Substitutions in a minibinder against a YjeJ family protein

The target is a YjeJ family protein from Klebsiella grimontii.

Target sequence: MQNTLKGFNTAVIKHEDHFLALLLKVKSQNDICQTYYLQAPHLADLCLILQSRINLVAQRISEEGDTYKEKLNNINEIIIAETPEIEISEIEEPDSGQRITSLTFAPGNASAKIVVVLQNKKTIIFNIDDTQVDALSVAIQQALINSNENDLMQNIYFDMKYLMLYTVDLSKEKKYFISTTYSRRLENHFI

Starting binder sequence: SKEEIERLNKEVLRRAKEEGVEEVKKFILENIKPNNYGLANDVLMLAFLKVRRAYFKAKEEKSPEAEEYKKLAKKLAKVLFFIAKLIKAQAKKR

Modelled complex:
């Protein structure tokens, strides 16, 4: 299954005050919503892929100027408007079949295809346009900050330590969540 | 060209394994033109993710190779952050 994104939302799911998973809910161009769960190893891979694309977007801005910046702003407005709601049941009773167990990257000229395999064995292909990468990266970072996971975020982005992190059965433990809200000032994050 | 970038990526991987991060950084500065940093970044990211997954698989299987994959992954991560800084610095000059 291939998904071109229209909107998305994120939340951190914790168990006993420890990071358990990032919930990623996506809305496709046909308005179908799907929820996925990223535990630390694959979340780190996704974050680093997004950062590498953000760096290429900054280069594109310097080449194309205000026309590209306006496009980024218009896309950000759409992403904000198309943010799907996260249902309480998706946090309290997560579908372990929607846990990402494999994540691979196929770079394009102005986009990235991210091929995931779920625990239920389905293969999903995300097509993330470079105009969307900052919004998604900000949503993930804000969720980590708001859930007091600054150490995980620093390990992913700044300490250059890509250590294996544990996974646990999402269906078995009492959980709580911290939802996030997108930032509206994406242009400041590219420069 | 894409073929040349893939050749250089293979050379970066060999140097990371055999020589160390500082020699890889020197090689990048001397052999990769700034307008190719983006493509090199993409190829290096693919290599890093491949090695990182080999590490997790080897660790799960308790293979003695896990430690070598871990060391290589850490070296590639340092190279990736280095080339990302070069890309950002180049973008600001424009």
């Amino acid at each position: 299954m291939q998904n071109t994104l229209k909107g998305f939302n994120t939340a951190v799911i914790k168990h006993e005050d420890h990071f358990l998973a990032l919930l990623l809910k996506v809305k496709s161009q046909n308005d179908i919503c799907q929820t996925y769960y990223l535990q630390a190893p694959h979340l780190a891979d996704l974050c680093l892929i997004l950062q590498s694309r953000i760096n290429l977007v900054a280069q594109r801005i310097s080449e194309e100027g205000d026309t590209y910046k306006e496009k980024l702003n218009n896309i950000n407005e759409i992403i904000i408007a198309e943010t799907p709601e996260i249902e309480i049941s998706e946090i309290e009773e997560p579908d372990s079949g929607q846990r990402i167990t494999s994540l691979t990257f196929a770079p394009g000229n102005a986009s990235a295809k991210i091929v995931v395999v779920l625990q239920n064995k389905k293969t999903i292909i995300f097509n993330i346009d470079d105009t969307q990468v900052d919004a998604l990266s900000v949503a993930i970072q804000q969720a980590l900050i708001n859930s007091n996971e600054n150490d995980l975020m620093q390990n992913i982005y700044f300490d250059m330590k890509y250590l294996m992190l544990y996974t646990v059965d999402l269906s078995k433990e009492k959980k709580y969540f911290i939802s996030t809200t997108y930032s509206r000032r994406l242009e400041n994050h590219f420069i | 060209s894409k073929e040349e970038i893939e050749r250089l990526n293979k050379e970066v991987l060999r140097r990371a394994k055999e020589e160390g991060v500082e020699e890889v950084k020197k090689f990048i500065l001397e052999n990769i033109k700034p307008n190719n940093y983006g493509l090199a970044n993409d190829v290096l990211m693919l290599a890093f993710l491949k090695v990182r997954r080999a590490y997790f698989k080897a660790k799960e299987e308790k293979s003695p190779e896990a430690e070598e994959y871990k060391k290589l992954a850490k070296k590639l991560a340092k190279v990736l952050f280095f080339i990302a800084k070069l890309i950002k610095a180049q973008a600001k000059k424009r």

All structures and outcomes described here are computed predictions, not experimental measurements.

Candidate 1 changes binder aspartate 42 to serine and leucine 46 to alanine, both in helix 3. The predicted effect on binding, judged against the starting sequence, is an improvement. Asp42 forms a salt bridge with target Arg53 and lies against target Pro107, whereas Ser42 hydrogen bonds to target Ser52 and Arg53. Ala46 keeps the leucine's contacts with target Phe105 and Pro107. The binder also shifts: Lys2 now bonds to the backbone of target Pro107, and the backbones of Pro34 and Gly38 bond to target Gln59, while Leu49 leaves target Phe105 and Phe81 leaves target Tyr162. Smaller side chains may let the helix settle differently, but neither substitution can be credited alone. Both are carried forward in the parent sequence, the best design so far.

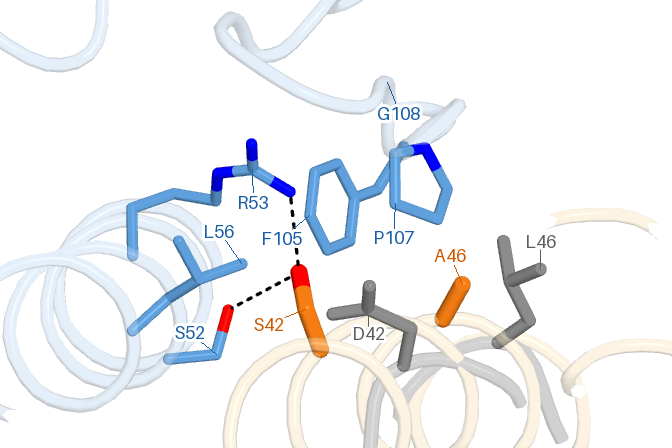
Aspartate 42 to serine and leucine 46 to alanine, with old side chains gray, new ones orange, and target residues including Ser52, Arg53, Phe105 and Pro107 blue. Only one of the repeated predictions is pictured each time, with dashes for its possible hydrogen bonds; a bond that most other predictions lack is treated as absent in the text.

Candidate 2, serine 42 to alanine, seems to hurt predicted binding severely. Alanine lacks the hydroxyl that bonds to target Ser52 and Arg53, and the binder can no longer be placed reliably. Since aspartate and serine both engage target Arg53, this position probably needs a polar group.

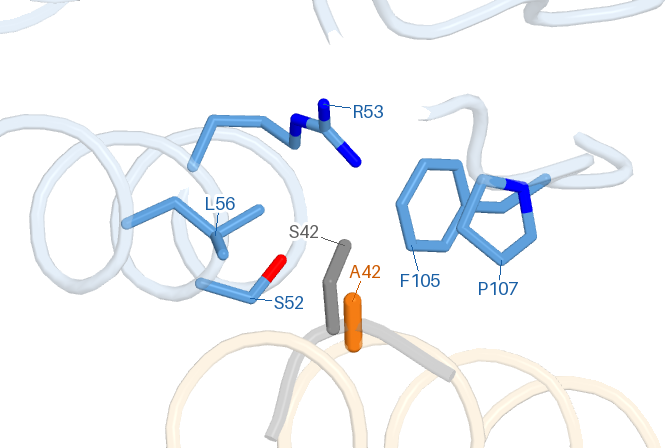
Serine 42 to alanine, with target Ser52, Arg53 and Leu56.

Carrying alanine 46 to methionine, candidate 3 is predicted to bind far worse than the parent sequence. Ala46 rests against the rings of target Phe105 and Pro107, and with methionine no dependable complex emerges. Leucine is accommodated here in the starting design, so any lack of room may be specific to the shifted arrangement or to methionine's longer reach.

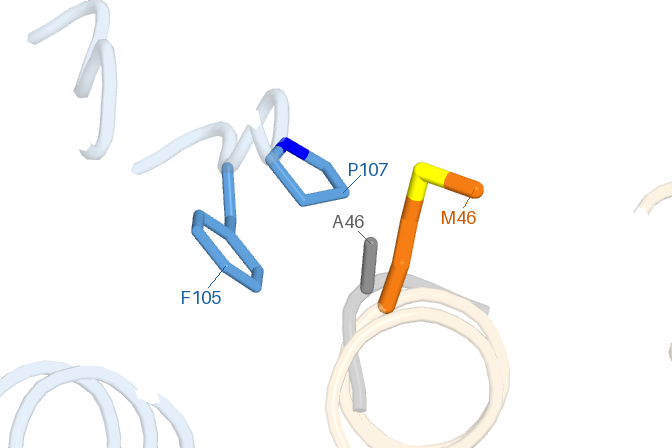
Alanine 46 to methionine, with target Phe105 and Pro107.

Candidate 4 changes arginine 52 to glutamine in helix 3, and its modelled affinity is lower than that of the parent sequence. Arg52 forms a salt bridge with target Asp45 and touches target Leu163. Gln52 hydrogen bonds to target Asp45 and Tyr162 and lies against target Tyr162 and Leu163. These neutral contacts apparently do not make up for the lost charge pair.

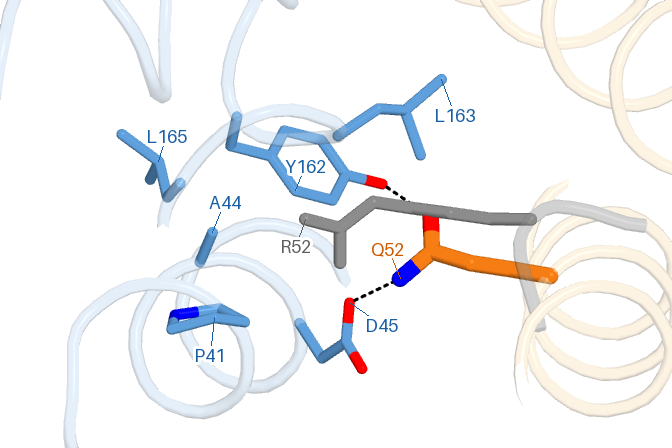
Arginine 52 to glutamine, with target Asp45, Tyr162 and Leu163.

Candidate 5, binder arginine 53 to asparagine in helix 3, looks like a weaker binder than the parent sequence in the prediction. Both residues hydrogen bond to the backbone of target Leu103, so that bond does not explain the difference. Elsewhere, Ser42 loses its bond to target Ser52, which may mean that the shorter side chain reaches the target strand only by disturbing the seating of the helix.

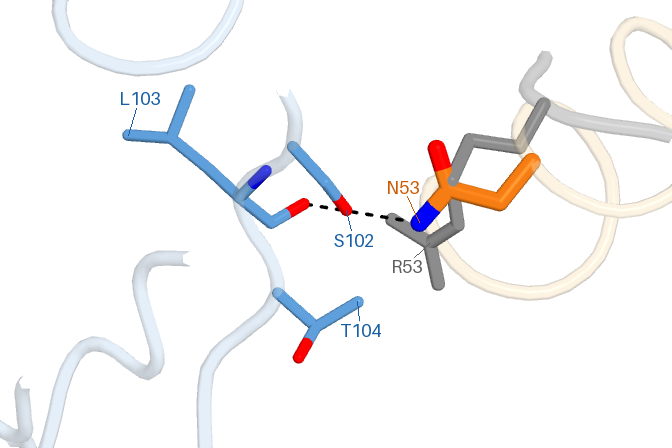
Arginine 53 to asparagine, with target Ser102, Leu103 and Thr104.

Candidate 6 combines serine 42 to alanine with glutamine 90 to histidine in helix 4. The computed effect on binding is a large reduction. In the parent sequence, Ser42 bonds to target Ser52 and Arg53, and Gln90 to target Gln59; the variant has no trustworthy placement. Ala42 alone already causes a large loss, so the histidine's contribution cannot be judged.

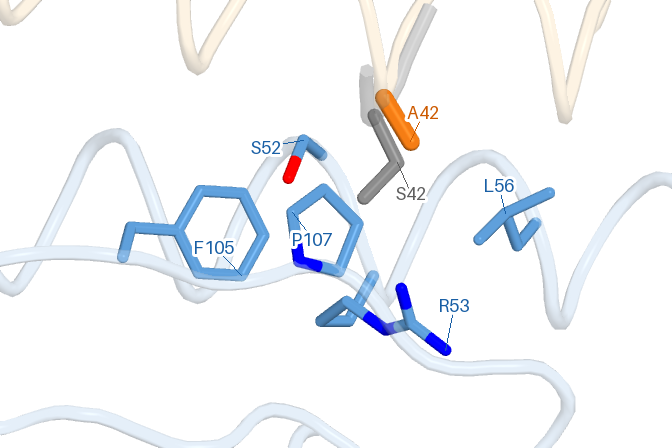
Serine 42 to alanine, with target Ser52, Arg53 and Pro107.

Candidate 7, phenylalanine 48 to arginine in helix 3, appears to weaken predicted binding greatly. Phe48 only grazes target Leu48 and Met160, yet with arginine the binding arrangement becomes uncertain. A plausible reason is that a charged group is poorly suited to these nonpolar neighbours.

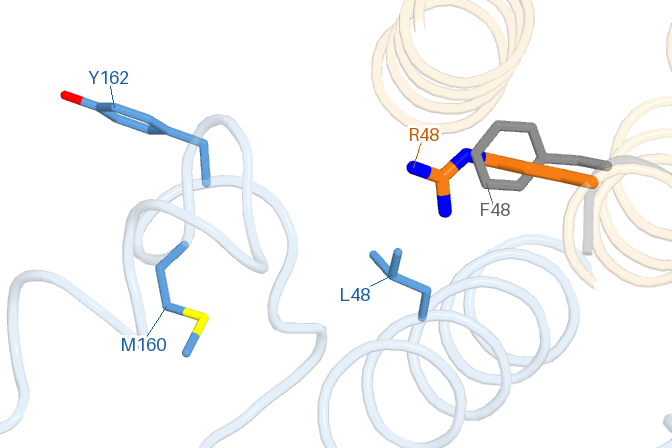
Phenylalanine 48 to arginine, with target Leu48, Met160 and Tyr162.

With glycine 38 to threonine in helix 3, candidate 8 is expected to bind much worse than the parent sequence. The backbone of Gly38 hydrogen bonds to target Gln59, and the threonine variant yields no reliable complex. Glycine allows helices to approach closely, and a branched side chain may obstruct that approach.

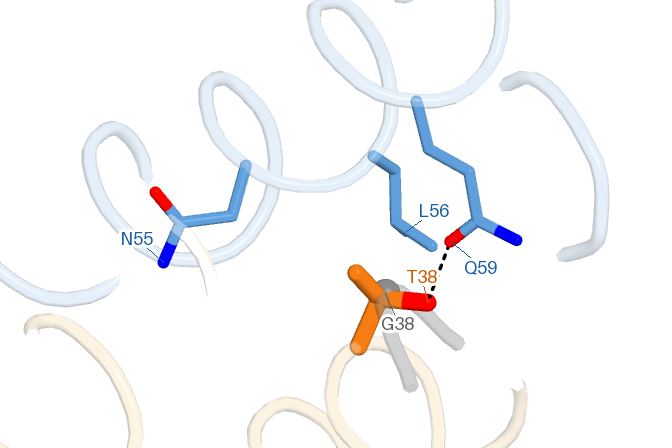
Glycine 38 to threonine, with target Asn55, Leu56 and Gln59.

Candidate 9 changes asparagine 35 to isoleucine in helix 3 and isoleucine 87 to phenylalanine in helix 4. Its computed affinity is far lower than that of the parent sequence. Asn35 lightly touches target Gln59 and Glu63, and Ile87 sits against target Asn55 and Gln59; the new contacts cannot be assigned with confidence. Lost polarity at 35, added bulk at 87, or both could be responsible.

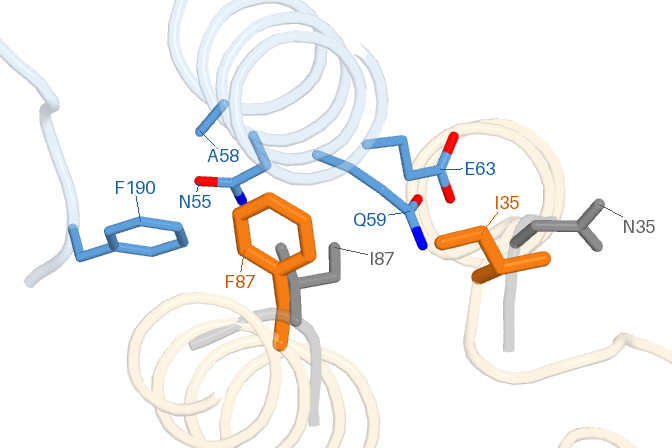
Asparagine 35 to isoleucine and isoleucine 87 to phenylalanine, laid onto the earlier design's pose, with target Asn55, Gln59 and Glu63.

Candidate 10, asparagine 35 to glutamine, is modelled as a better binder than the parent sequence. Glutamine keeps the amide and adds one methylene, but like asparagine it only brushes target Gln59 and Glu63. The contacts do not account for the gain. Gln35 joins Ser42 and Ala46 in the parent sequence.

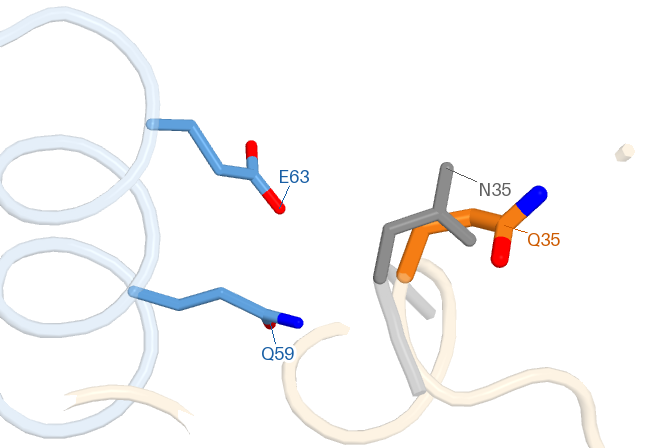
Asparagine 35 to glutamine, with target Gln59 and Glu63.

In candidate 11, the predicted effect of lysine 88 to leucine, in helix 4, is a reduction in binding. Neither residue makes a lasting contact with the target, although the binder shifts position. Exchanging a charged side chain for a hydrophobic one presumably acts indirectly here, and Lys88 is retained.

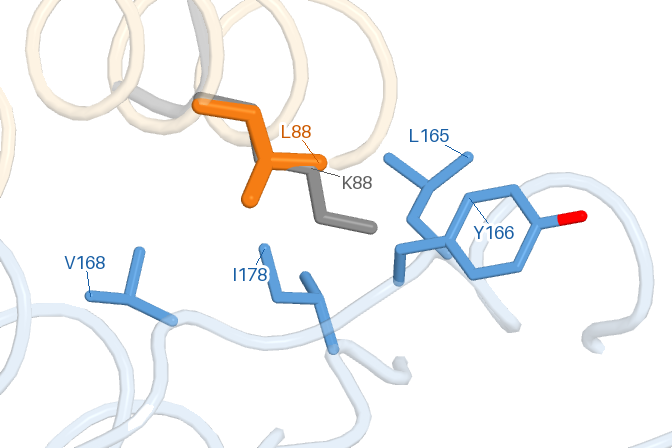
Lysine 88 to leucine, with the old binder laid onto the new pose beside target Leu165, Tyr166, Val168 and Ile178.

Candidate 12, lysine 62 to glycine, seems about neutral for predicted binding. The position lies in a binder loop and has no consistent target contact with either residue, which fits its tolerance of losing the side chain. The substitution is not carried forward.

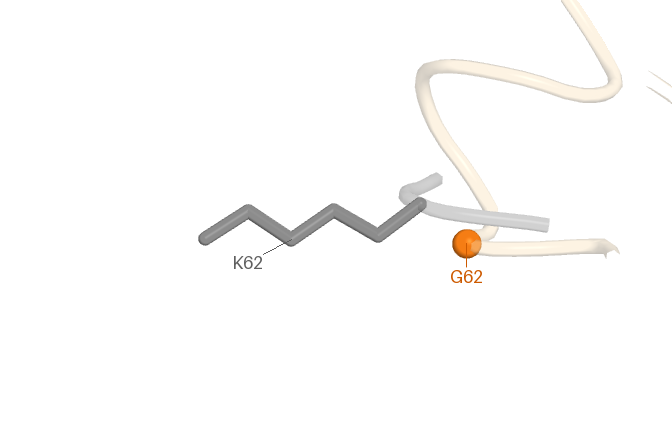
Lysine 62 to glycine, with no target residue close enough to be drawn.

Carrying asparagine 41 to histidine in helix 3, candidate 13 is predicted to bind better than the parent sequence. Asn41 makes only marginal contact with target Ser52 and Asn55, whereas His41 both hydrogen bonds to target Ser52 and packs against it. Neighbouring Ser42 now bonds to that serine through its backbone instead of its side chain. The imidazole ring offers a flat surface as well as polar nitrogens, which probably suits this small hydroxyl-bearing partner. His41 enters the parent sequence.

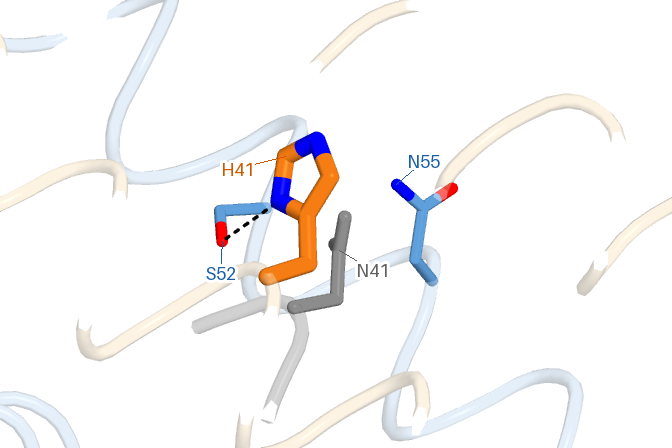
Asparagine 41 to histidine, with target Ser52 and Asn55.

Candidate 14 returns glutamine 35 to asparagine, and its expected affinity is lower than that of the parent sequence. Both amides again only skim target Gln59 and Glu63. The preference for glutamine therefore holds with His41 present, still without an evident structural cause.

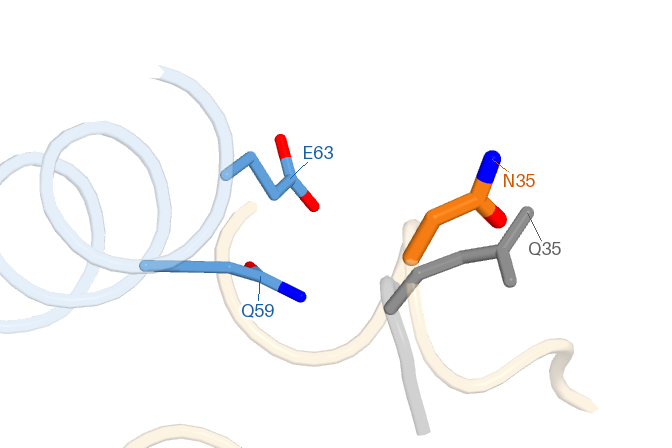
Glutamine 35 to asparagine, with target Gln59 and Glu63.

Candidate 15, arginine 52 to histidine, looks like a poorer binder than the parent sequence in the prediction. The salt bridge to target Asp45 becomes a hydrogen bond, His52 lies against target Tyr162 and Leu163, and binder Tyr55 gains contact with target Leu163. As with glutamine, a shorter and largely uncharged residue adds packing yet fares worse, suggesting that arginine's charge and reach matter more.

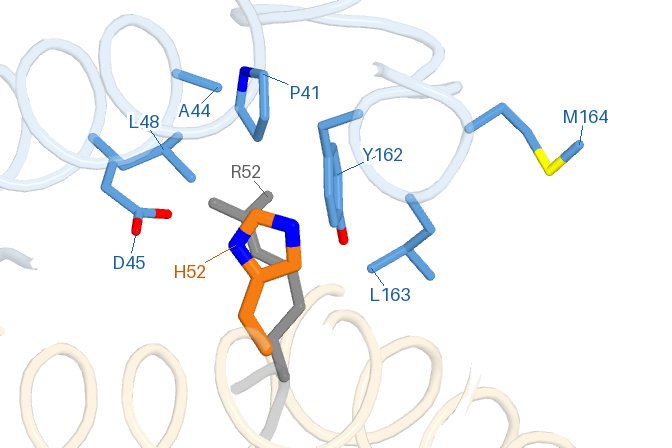
Arginine 52 to histidine, with target Asp45, Tyr162 and Leu163.

Candidate 16 changes binder arginine 53 to tyrosine, and the modelled effect on binding is a large reduction. Arginine bonds to the backbone of target Leu103, whereas tyrosine finds no stable partner. Asparagine keeps this bond and shows a milder loss, which suggests that the bond contributes and that the rigid ring cannot position its hydroxyl to replace it.

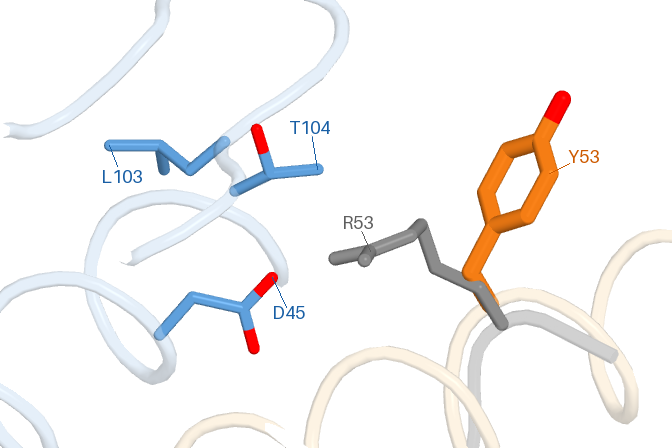
Arginine 53 to tyrosine, with target Asp45, Leu103 and Thr104.

Candidate 17, glycine 38 to threonine with Gln35 and His41 now present, seems to hurt predicted binding severely. Gly38 still bonds through its backbone to target Gln59 in the parent sequence, and the variant again cannot be placed with confidence. The nearby substitutions apparently make no room for threonine.

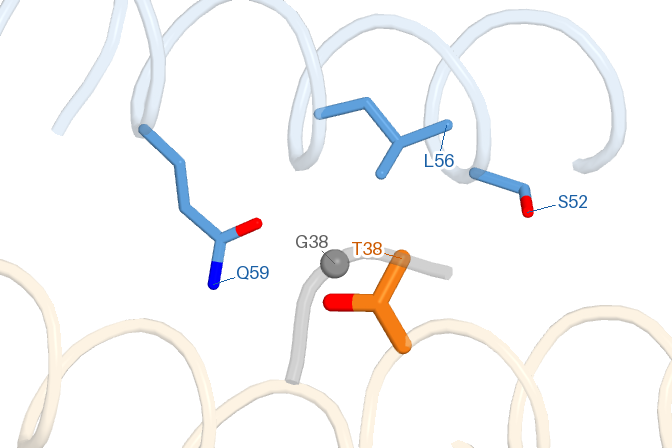
Glycine 38 to threonine, with target Ser52, Leu56 and Gln59.

The best design overall is candidate 13, which carries asparagine 35 to glutamine, asparagine 41 to histidine, aspartate 42 to serine and leucine 46 to alanine. It is predicted to bind far better than the starting design, and its interface is modelled with confidence.

Final binder sequence: SKEEIERLNKEVLRRAKEEGVEEVKKFILENIKPQNYGLAHSVLMAAFLKVRRAYFKAKEEKSPEAEEYKKLAKKLAKVLFFIAKLIKAQAKKR

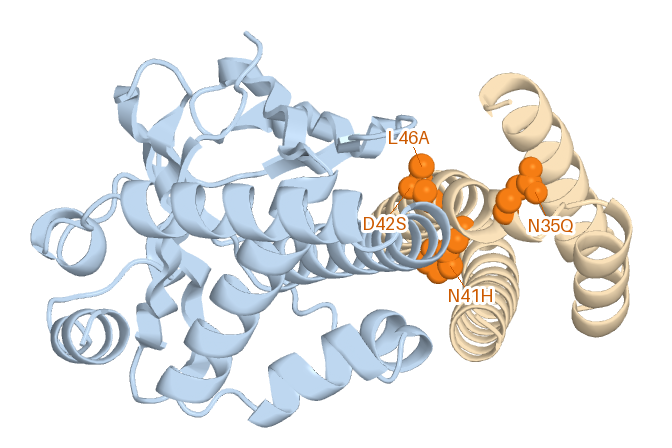
The whole final complex, with the target pale blue, the binder pale orange and the side chains that differ from the start as orange spheres.

The predictions favor an interface carried mainly by binder helix 3, with small residues at three positions: glycine at 38 beside target Gln59, and the jointly introduced serine at 42 and alanine at 46, the first bonding to target Ser52 and Arg53 and the second resting on target Phe105 and Pro107. They also favor glutamine at 35, histidine at 41 against target Ser52, and arginines at 52 and 53 for target Asp45 and the backbone of target Leu103, respectively. Binder Met45, Phe48 and Leu49 supply nonpolar packing around target Leu48, Ile49, Phe105 and Met164, although only Phe48 is varied. Binder Lys2, Pro34, Ala77, Ile87 and Arg94 add contacts whose individual importance is untested. The predictions disfavor threonine at 38, alanine at 42, methionine at 46, arginine at 48, leucine at 88, asparagine or tyrosine at 53, the pairing of Ile35 with Phe87, and trading the salt bridge at 52 for neutral contacts.